Antibody substitutions against a DUF2283 domain-containing protein

Target, DUF2283 domain-containing protein: MKFEYDKTVDAGYIYVADDIAEGEAVKTIQLNDNIILDFDKNGKLLGIEILDASKVLNKNVLLQSE

Starting Fv, with heavy (HC) and light (LC) chains each numbered sequentially: VH: QVQLVQSGAEVKKPGSSVKVSCKASGGDFSLLIISWVRQAPGQGLEWMGWILPISGRTNYAQKFQGRVIITADESSNTAYMELNSLKSEDTAVYYCAKPANYQGYNILRAHRNPFDIWGQGTMVTVSS VL: DIVLTQTPLSLPVSLGDQASISCRSSQSLLDSDGNNLLHWYLQKPGQSPKLLIYKASKRASGVPDRFSGSGSGTDFTLKISRVEAEDLGVYFCSQTYNYTSITFGAGTKLELK

Predicted starting complex, target first:
């Protein structure tokens, strides 16, 4: 699992695997205003996008992204 | 496939404002990134800014900071670009465009992707 | 801002010629994942720009294989192996390395001699 954080847009992304190939994500579900889920063609979770990440994630998690 | 359809041509006087609309269809508007790019007659392309409709978060090119307002209305699947204090050099075709979603709705990657869908463009003429 | 310098600004050709267009960046466009964040667009007269090549060398969907992109870091090239009439127009390079200040080259007009 890999987490990336971009402070410029205040967004994070959790890769369930280490990366997502082009065309691999075929279905996206918005869980709420802050959380978006991406799935492959077989229904496996690929990643989780976290919007306004500084408001919904612990500061220790954001610092771990480097 | 996403389609972007823009409002019609406008003629404005110097000092006034213009608001151009960009209606999206065929995708999930809230999860798109919408950029605005303009092109003066016979000139190159100039990026103005982007919006993420789900959060309303924007980023503006420094040249337009203070004059441009980009907004989105999720209920109508429409983004707007408002340019204030118009000058004759603002005469241009204004495009909306979206980056490709090669890796899903991953905003960190999508910002790095090229614009794969463009609106048809809106001519704005500023003359006295 | 990242400045993109295209050469030539005008490229007269005959149909069937090879064509080559250069884009030079004021700084490296190679990201930490090994991607060159430089893209090529074609704008035909009266039309919106259309994506041709992304990440320096990848063809967009529906783009013929006579178009190829190459280069890394600061120096990039778009090649057309055999120019057809539908290829005429203005070619722009663009960078998304700095997604808070996206920029374009000035354009290269591909036109008949």
């Amino acid at each position: 699992m890999k987490f990336e954080y971009d402070k410029t847009v205040d967004a994070g992304y959790i890769y369930v695997a280490d990366d997502i190939a082009e065309g691999e994500a075929v279905k996206t579900i918005q869980l709420n205003d802050n959380i978006i889920l991406d799935f492959d063609k077989n229904g496996k979770l690929l990643g989780i996008e976290i919007l306004d990440a500084s408001k919904v994630l612990n500061k220790n998690v954001l610092l771990q992204s480097e | 496939q996403v389609q972007l359809v823009q409002s019609g041509a406008e003629v404005k006087k110097p000092g006034s404002s213009v608001k151009v609309s960009c209606k999206a269809s065929g995708g999930d508007f809230s999860l798109l990134i919408i950029s605005w790019v303009r092109q003066a007659p016979g000139q190159g392309l100039e990026w103005m800014g982007w919006i993420l409709p789900i959060s309303g978060r924007t980023n503006y090119a420094q040249k337009f900071q203070g004059r441009v307002i980009i907004t989105a209305d999720e209920s109508s699947n429409t983004a707007y670009m408002e340019l204030n204090s118009l000058k004759s050099e603002d005469t241009a075709v204004y495009y909306c465009a979206k980056p490709a979603n090669y890796q899903g709705y991953n905003i960190l990657r999508a910002h790095r992707n090229p614009f794969d869908i463009w609106g048809q463009g809106t001519m704005v003429t500023v003359s006295s | 801002d990242i400045v993109l310098t295209q050469t030539p600004l005008s490229l007269p050709v005959s149909l069937g010629d090879q064509a080559s267009i250069s884009c030079r960046s004021s700084q490296s466009l190679l990201d930490s994942d090994g991607n060159n964040l430089l893209h090529w667009y074609l704008q035909k007269p009266g039309q919106s720009p259309k994506l041709l090549i992304y990440k320096a060398s990848k063809r967009a969907s529906g783009v013929p294989d006579r178009f190829s992109g190459s280069g890394s870091g600061t120096d990039f090239t778009l090649k057309i192996s055999r120019v057809e009439a539908e290829d005429l127009g203005v070619y722009f390079c663009s960078q998304t390395y700095n997604y808070t200040s996206i920029t374009f080259g000035a354009g290269t007009k591909l036109e008949l001699k």

All structures and binding effects here are model predictions, and experiments might show something different.

HC S30K+Y102L was predicted to stabilize the complex relative to the starting design. In CDR-H1, serine had only grazed target Q30, whereas the longer lysine hydrogen-bonded to it. In CDR-H3, leucine preserved the tyrosine's packing on target E22 and backbone hydrogen bond with target G23, suggesting that the ring was dispensable. Both substitutions were carried forward.

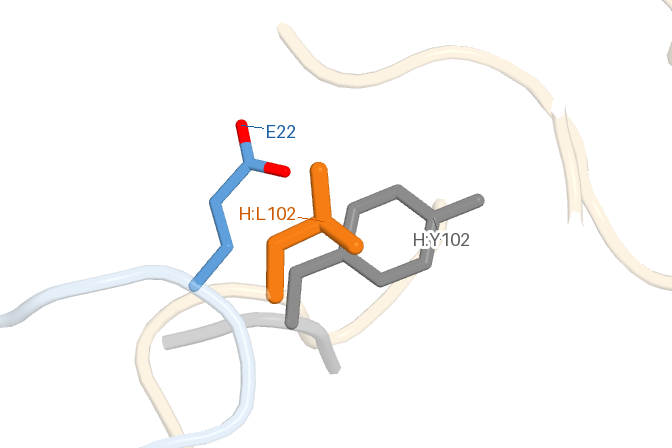
HC Y102L beside target E22, with the old side chain gray, the new one orange and target residues blue. Each close-up shows one of several predicted models, with close polar atoms joined by dashes; only those that persist from model to model count as bonds in the text.

HC L31F+Q103Y left the ranking essentially unchanged. The phenylalanine extended leucine's contact with target I36 to T28, I29 and Q30, while the CDR-H3 tyrosine traded target I20 for A21 and E22. The broader packing brought no net benefit, and neither substitution was kept.

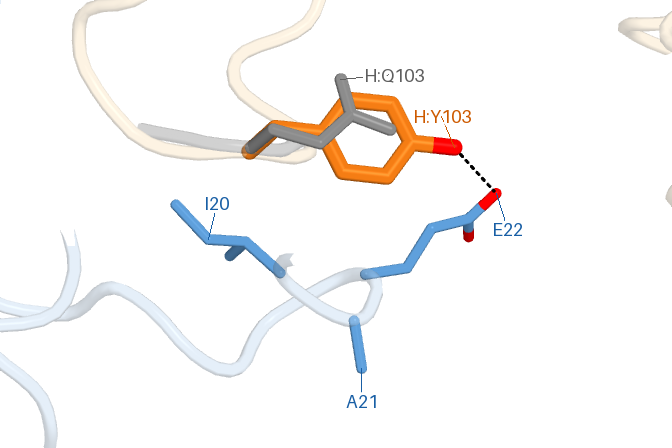
HC Q103Y with target I20, A21 and E22.

HC L108R+H111L, both in CDR-H3, gave a better predicted binder and became the best design so far. Arginine gave up much of leucine's broad packing but formed a salt bridge with target E4 and lay against D6, while HC L111 retained little of histidine's contact with target V9. A positive charge beside these acidic strand residues plausibly helped, though it was not tested alone.

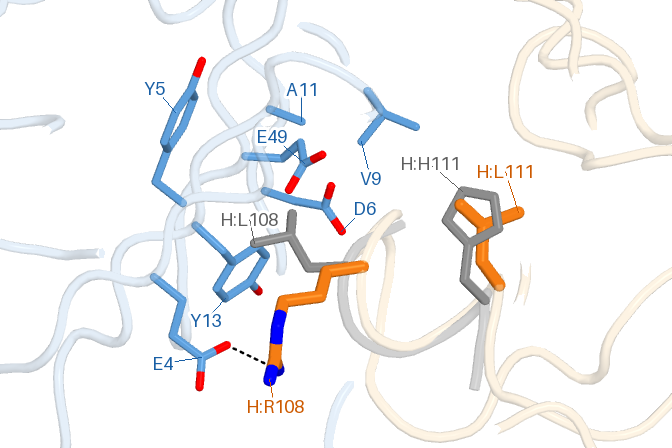
HC L108R+H111L near target E4, D6 and V9.

HC R57K with LC K55Y ranked about level with the best design so far and was set aside. In CDR-H2, lysine shifted arginine's hydrogen bond from the backbone of target T8 to that of V9 and paired with target D52. The CDR-L2 tyrosine forfeited a salt bridge with target E22, so gain and loss may have cancelled.

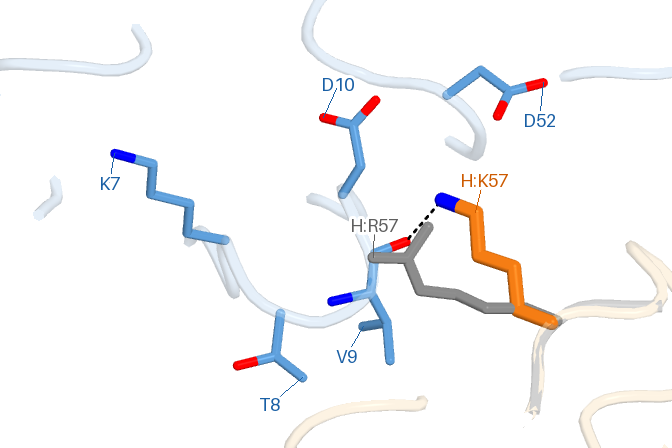
HC R57K near target T8, V9 and D52.

HC R109F with LC K55R ranked lower. The CDR-H3 arginine, although close to the like-charged target K2, had made salt bridges with target E4 and D19 and a hydrogen bond to Y15. Phenylalanine could supply none of these and merely brushed Y15. Since LC R55 maintained the bridge to target E22, the heavy-chain substitution was the likelier cause.

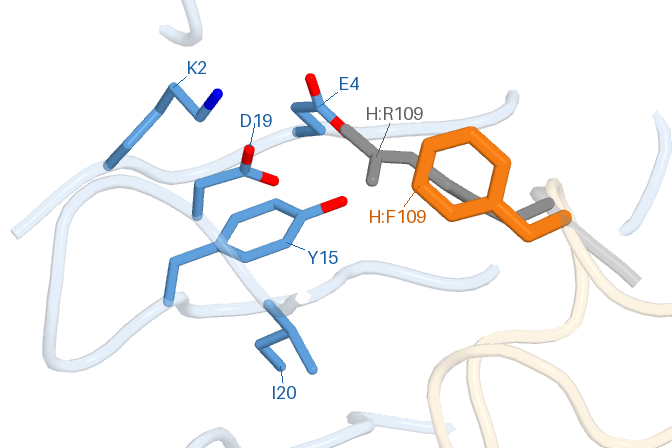
HC R109F among target K2, E4, Y15 and D19.

HC R109Y with LC K58H was predicted to destabilize the complex. Despite its hydroxyl, tyrosine recovered none of arginine's polar bonds and made only glancing contact with target E4 and Y15. In CDR-L2, histidine lost lysine's salt bridge with target E22. Each substitution removed a positive charge facing acidic residues, and either could have been costly.

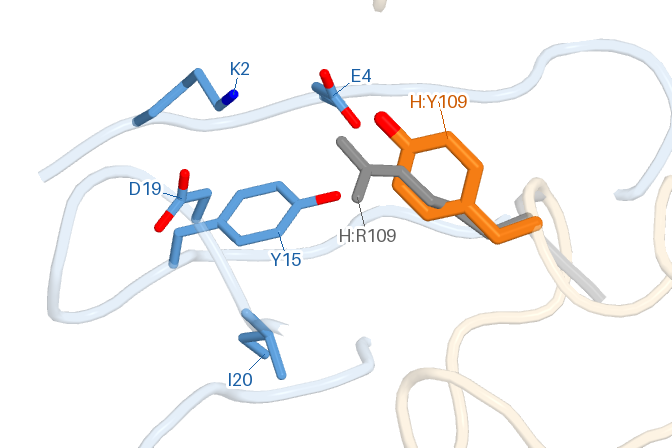
HC R109Y with target E4, Y15 and D19.

HC L102I+N106L was a poorer predicted binder. Isoleucine reproduced leucine's contacts with target E22 and G23. HC L106 packed on target Y13 and Y15 but could not replace asparagine's hydrogen bond to Y15, which suggested that this part of CDR-H3 needed a polar group as well as a close fit.

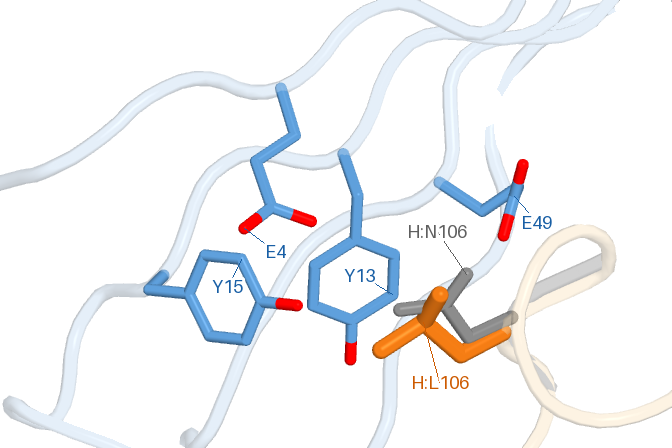
HC N106L against target Y13 and Y15.

HC L31F+L52I ranked higher and became the best design so far. Where leucine had touched target T28, the larger phenylalanine also covered Q30 and I36. In CDR-H2, isoleucine packed on target V9 just as leucine had, and elsewhere HC R112 gained a salt bridge with target D6. Because HC L31F had brought no net gain in its earlier pairing, the ring alone could not be credited.

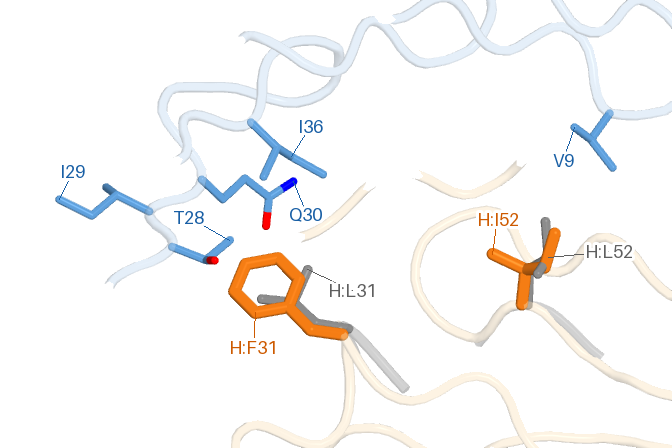
HC L31F+L52I with target V9, T28, Q30 and I36.

HC R57K+Q103Y made no appreciable difference to the ranking and was not retained. Lysine stayed against target V9 but lost arginine's hydrogen bond to its backbone and the salt bridges with target D10 and D52. Tyrosine exchanged glutamine's hold on target I20 for packing on A21 and a hydrogen bond to E22. These new contacts may have offset the losses.

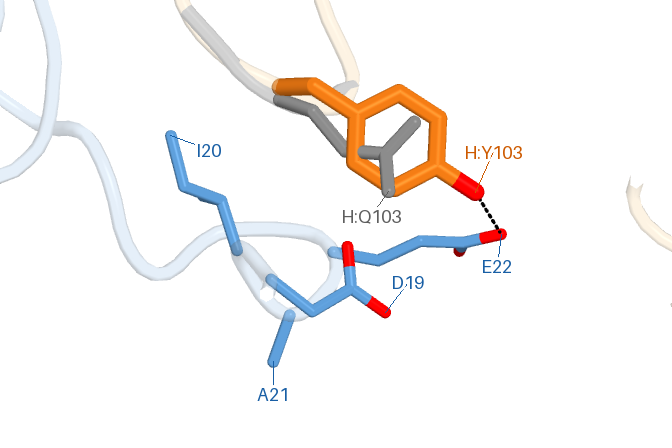
HC Q103Y beside target I20, A21 and E22.

HC L102G+N106L ranked far lower than the best design so far. Leucine again removed the hydrogen bond from HC N106 to target Y15. Glycine kept the backbone bond with target G23 but had no side chain to lay on E22, and HC R108 lost its bridge to target E4. The penalty exceeded that of HC L102I+N106L, possibly because glycine also loosened the loop, although the two designs had different backgrounds.

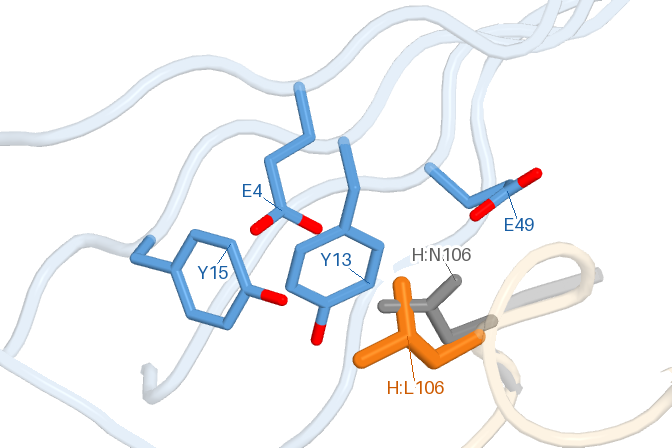
HC N106L with target E4, Y13, Y15 and E49.

HC Q103F+Y105F was about neutral in the predictions and was not adopted. HC F103 lost glutamine's hydrogen bond to the backbone of target I20 but packed along I20, A21 and E22. HC F105 matched tyrosine's packing on target I36 and E49 and its backbone hydrogen bond to D38, so the hydroxyl appeared to contribute little.

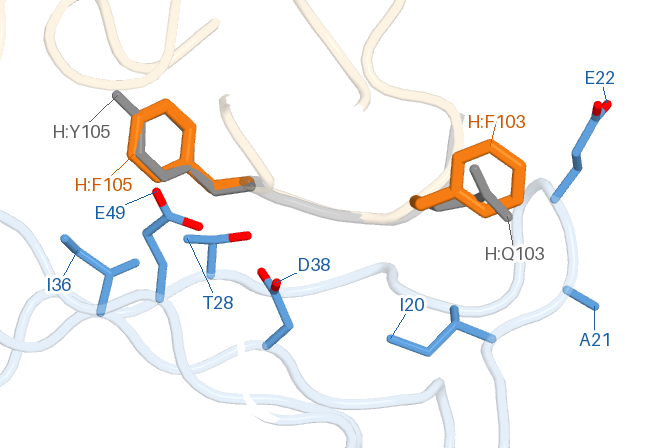
HC Q103F+Y105F near target I20, A21, E22, I36, D38 and E49.

HC R109K+L111F was predicted to destabilize the complex. Lysine conserved the charge but only packed on target Y15, losing arginine's hydrogen bond to it and the salt bridge with target E4. Phenylalanine made fuller contact with target V9 than leucine had. Arginine's reach and branched hydrogen-bonding group therefore seemed to matter beyond its charge.

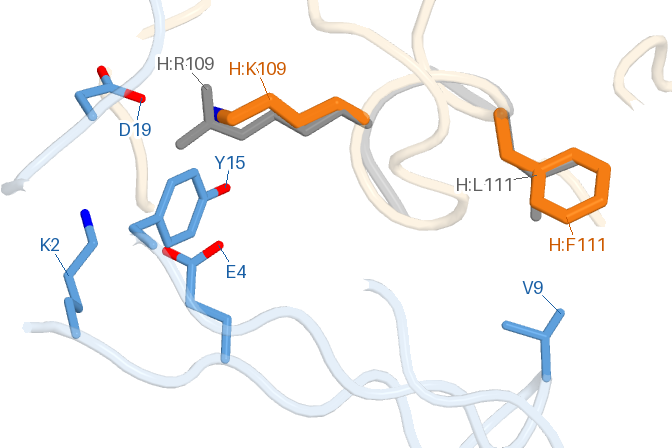
HC R109K+L111F with target E4, V9 and Y15.

HC A110I with LC L37Y was a better predicted binder, and both substitutions were carried forward. Neither position, in CDR-H3 and CDR-L1 respectively, had lasting contact with the target before or after. HC R108 switched its salt bridge from target E4 to D6, and HC R109 gained packing on target Y15. The larger side chains may have braced the loops, but direct contacts did not explain the gain.

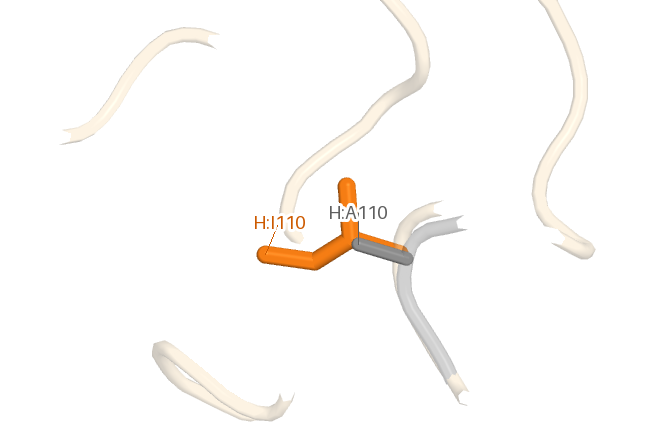
HC A110I, with no target residue close enough to be drawn.

HC R109W with LC Y54F ranked lower. Tryptophan hydrogen-bonded to target E4 but gave up arginine's contacts with target Y15 and D19. In the light-chain framework, removing the tyrosine hydroxyl abolished both the hydrogen bond to target E22 and the packing on it. Both losses plausibly contributed.

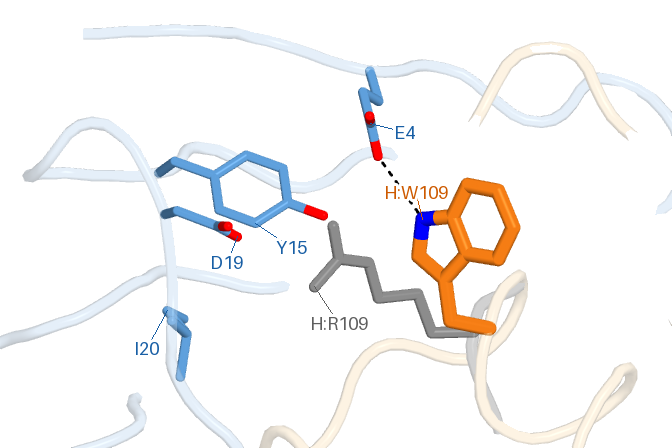
HC R109W near target E4, Y15 and D19.

HC Q103V with LC Y99E gave a poorer predicted binder. Valine still packed on target I20 and E22, without glutamine's backbone hydrogen bond to I20. In CDR-L3, tyrosine had hydrogen-bonded to target D6 and rested on T8, whereas glutamate set a negative charge beside D6. As other designs had tolerated losing the glutamine, repulsion was the more plausible explanation.

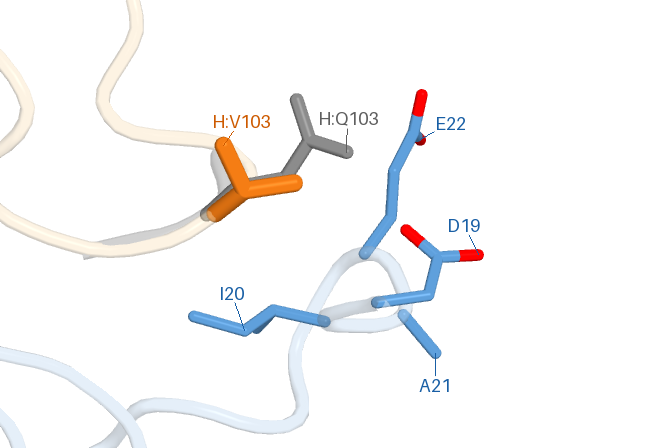
HC Q103V beside target I20 and E22.

HC N106D with LC T100Y was predicted to destabilize the complex severely. Aspartate retained asparagine's packing on target Y13 and hydrogen bond to Y15, but brought a negative charge close to target E49. The CDR-L3 tyrosine improved on threonine's faint contact with target T8 and hydrogen-bonded to D6, while HC R108 lost its bridge to that residue. Repulsion from target E49 was a likely cause, though the tyrosine may also have disturbed its neighbors.

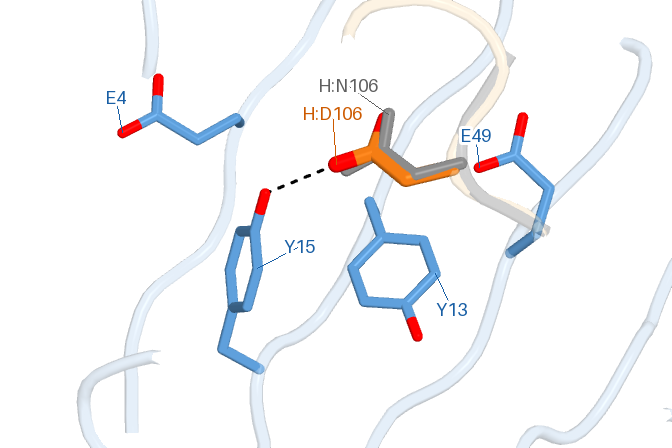
HC N106D among target Y13, Y15 and E49.

The best design overall combined HC S30K+L31F+L52I+Y102L+L108R+A110I+H111L with LC L37Y. It ranked far higher than the start and had a confidently predicted interface.

Its sequence: VH: QVQLVQSGAEVKKPGSSVKVSCKASGGDFKFLIISWVRQAPGQGLEWMGWIIPISGRTNYAQKFQGRVIITADESSNTAYMELNSLKSEDTAVYYCAKPANLQGYNIRRILRNPFDIWGQGTMVTVSS VL: DIVLTQTPLSLPVSLGDQASISCRSSQSLLDSDGNNYLHWYLQKPGQSPKLLIYKASKRASGVPDRFSGSGSGTDFTLKISRVEAEDLGVYFCSQTYNYTSITFGAGTKLELK

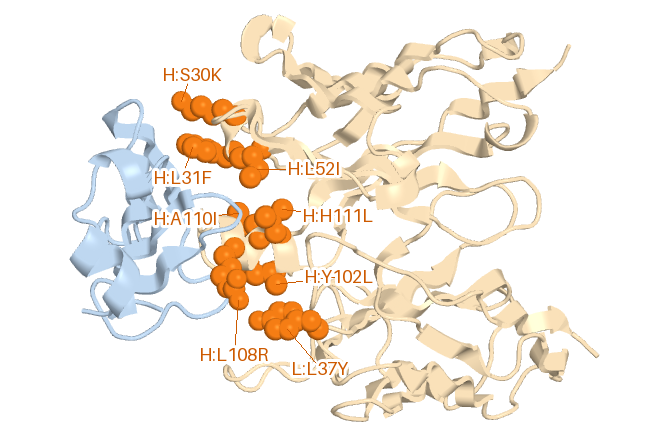
The whole final complex, with the target pale blue, the binder pale orange and the side chains that differ from the start as orange spheres.

With the caveat that substitutions were always tested in pairs, the predictions favored positive charges and hydrogen-bond donors facing this target's acidic residues. HC R108 and LC Y99 served target D6, HC R109 reached target D19, and LC Y54, K55 and K58 gathered around target E22. Target Y15 appeared to want arginine at HC 109 and a neutral, polar asparagine at HC 106, since every design replacing either ranked lower.

Around these polar contacts, the favored design placed hydrophobic side chains: HC F31, I54 and Y105 on target I36, HC W50, I52 and I107 on target V9, and HC L102 against target E22. HC K30 added a hydrogen bond to target Q30. There was more latitude at HC 57, where lysine was tolerated, and at HC 103, which accepted aromatic rings. The predictions argued against acidic side chains near target D6 or E49, aromatics or lysine at HC 109, leucine at HC 106 and, less certainly, glycine at HC 102.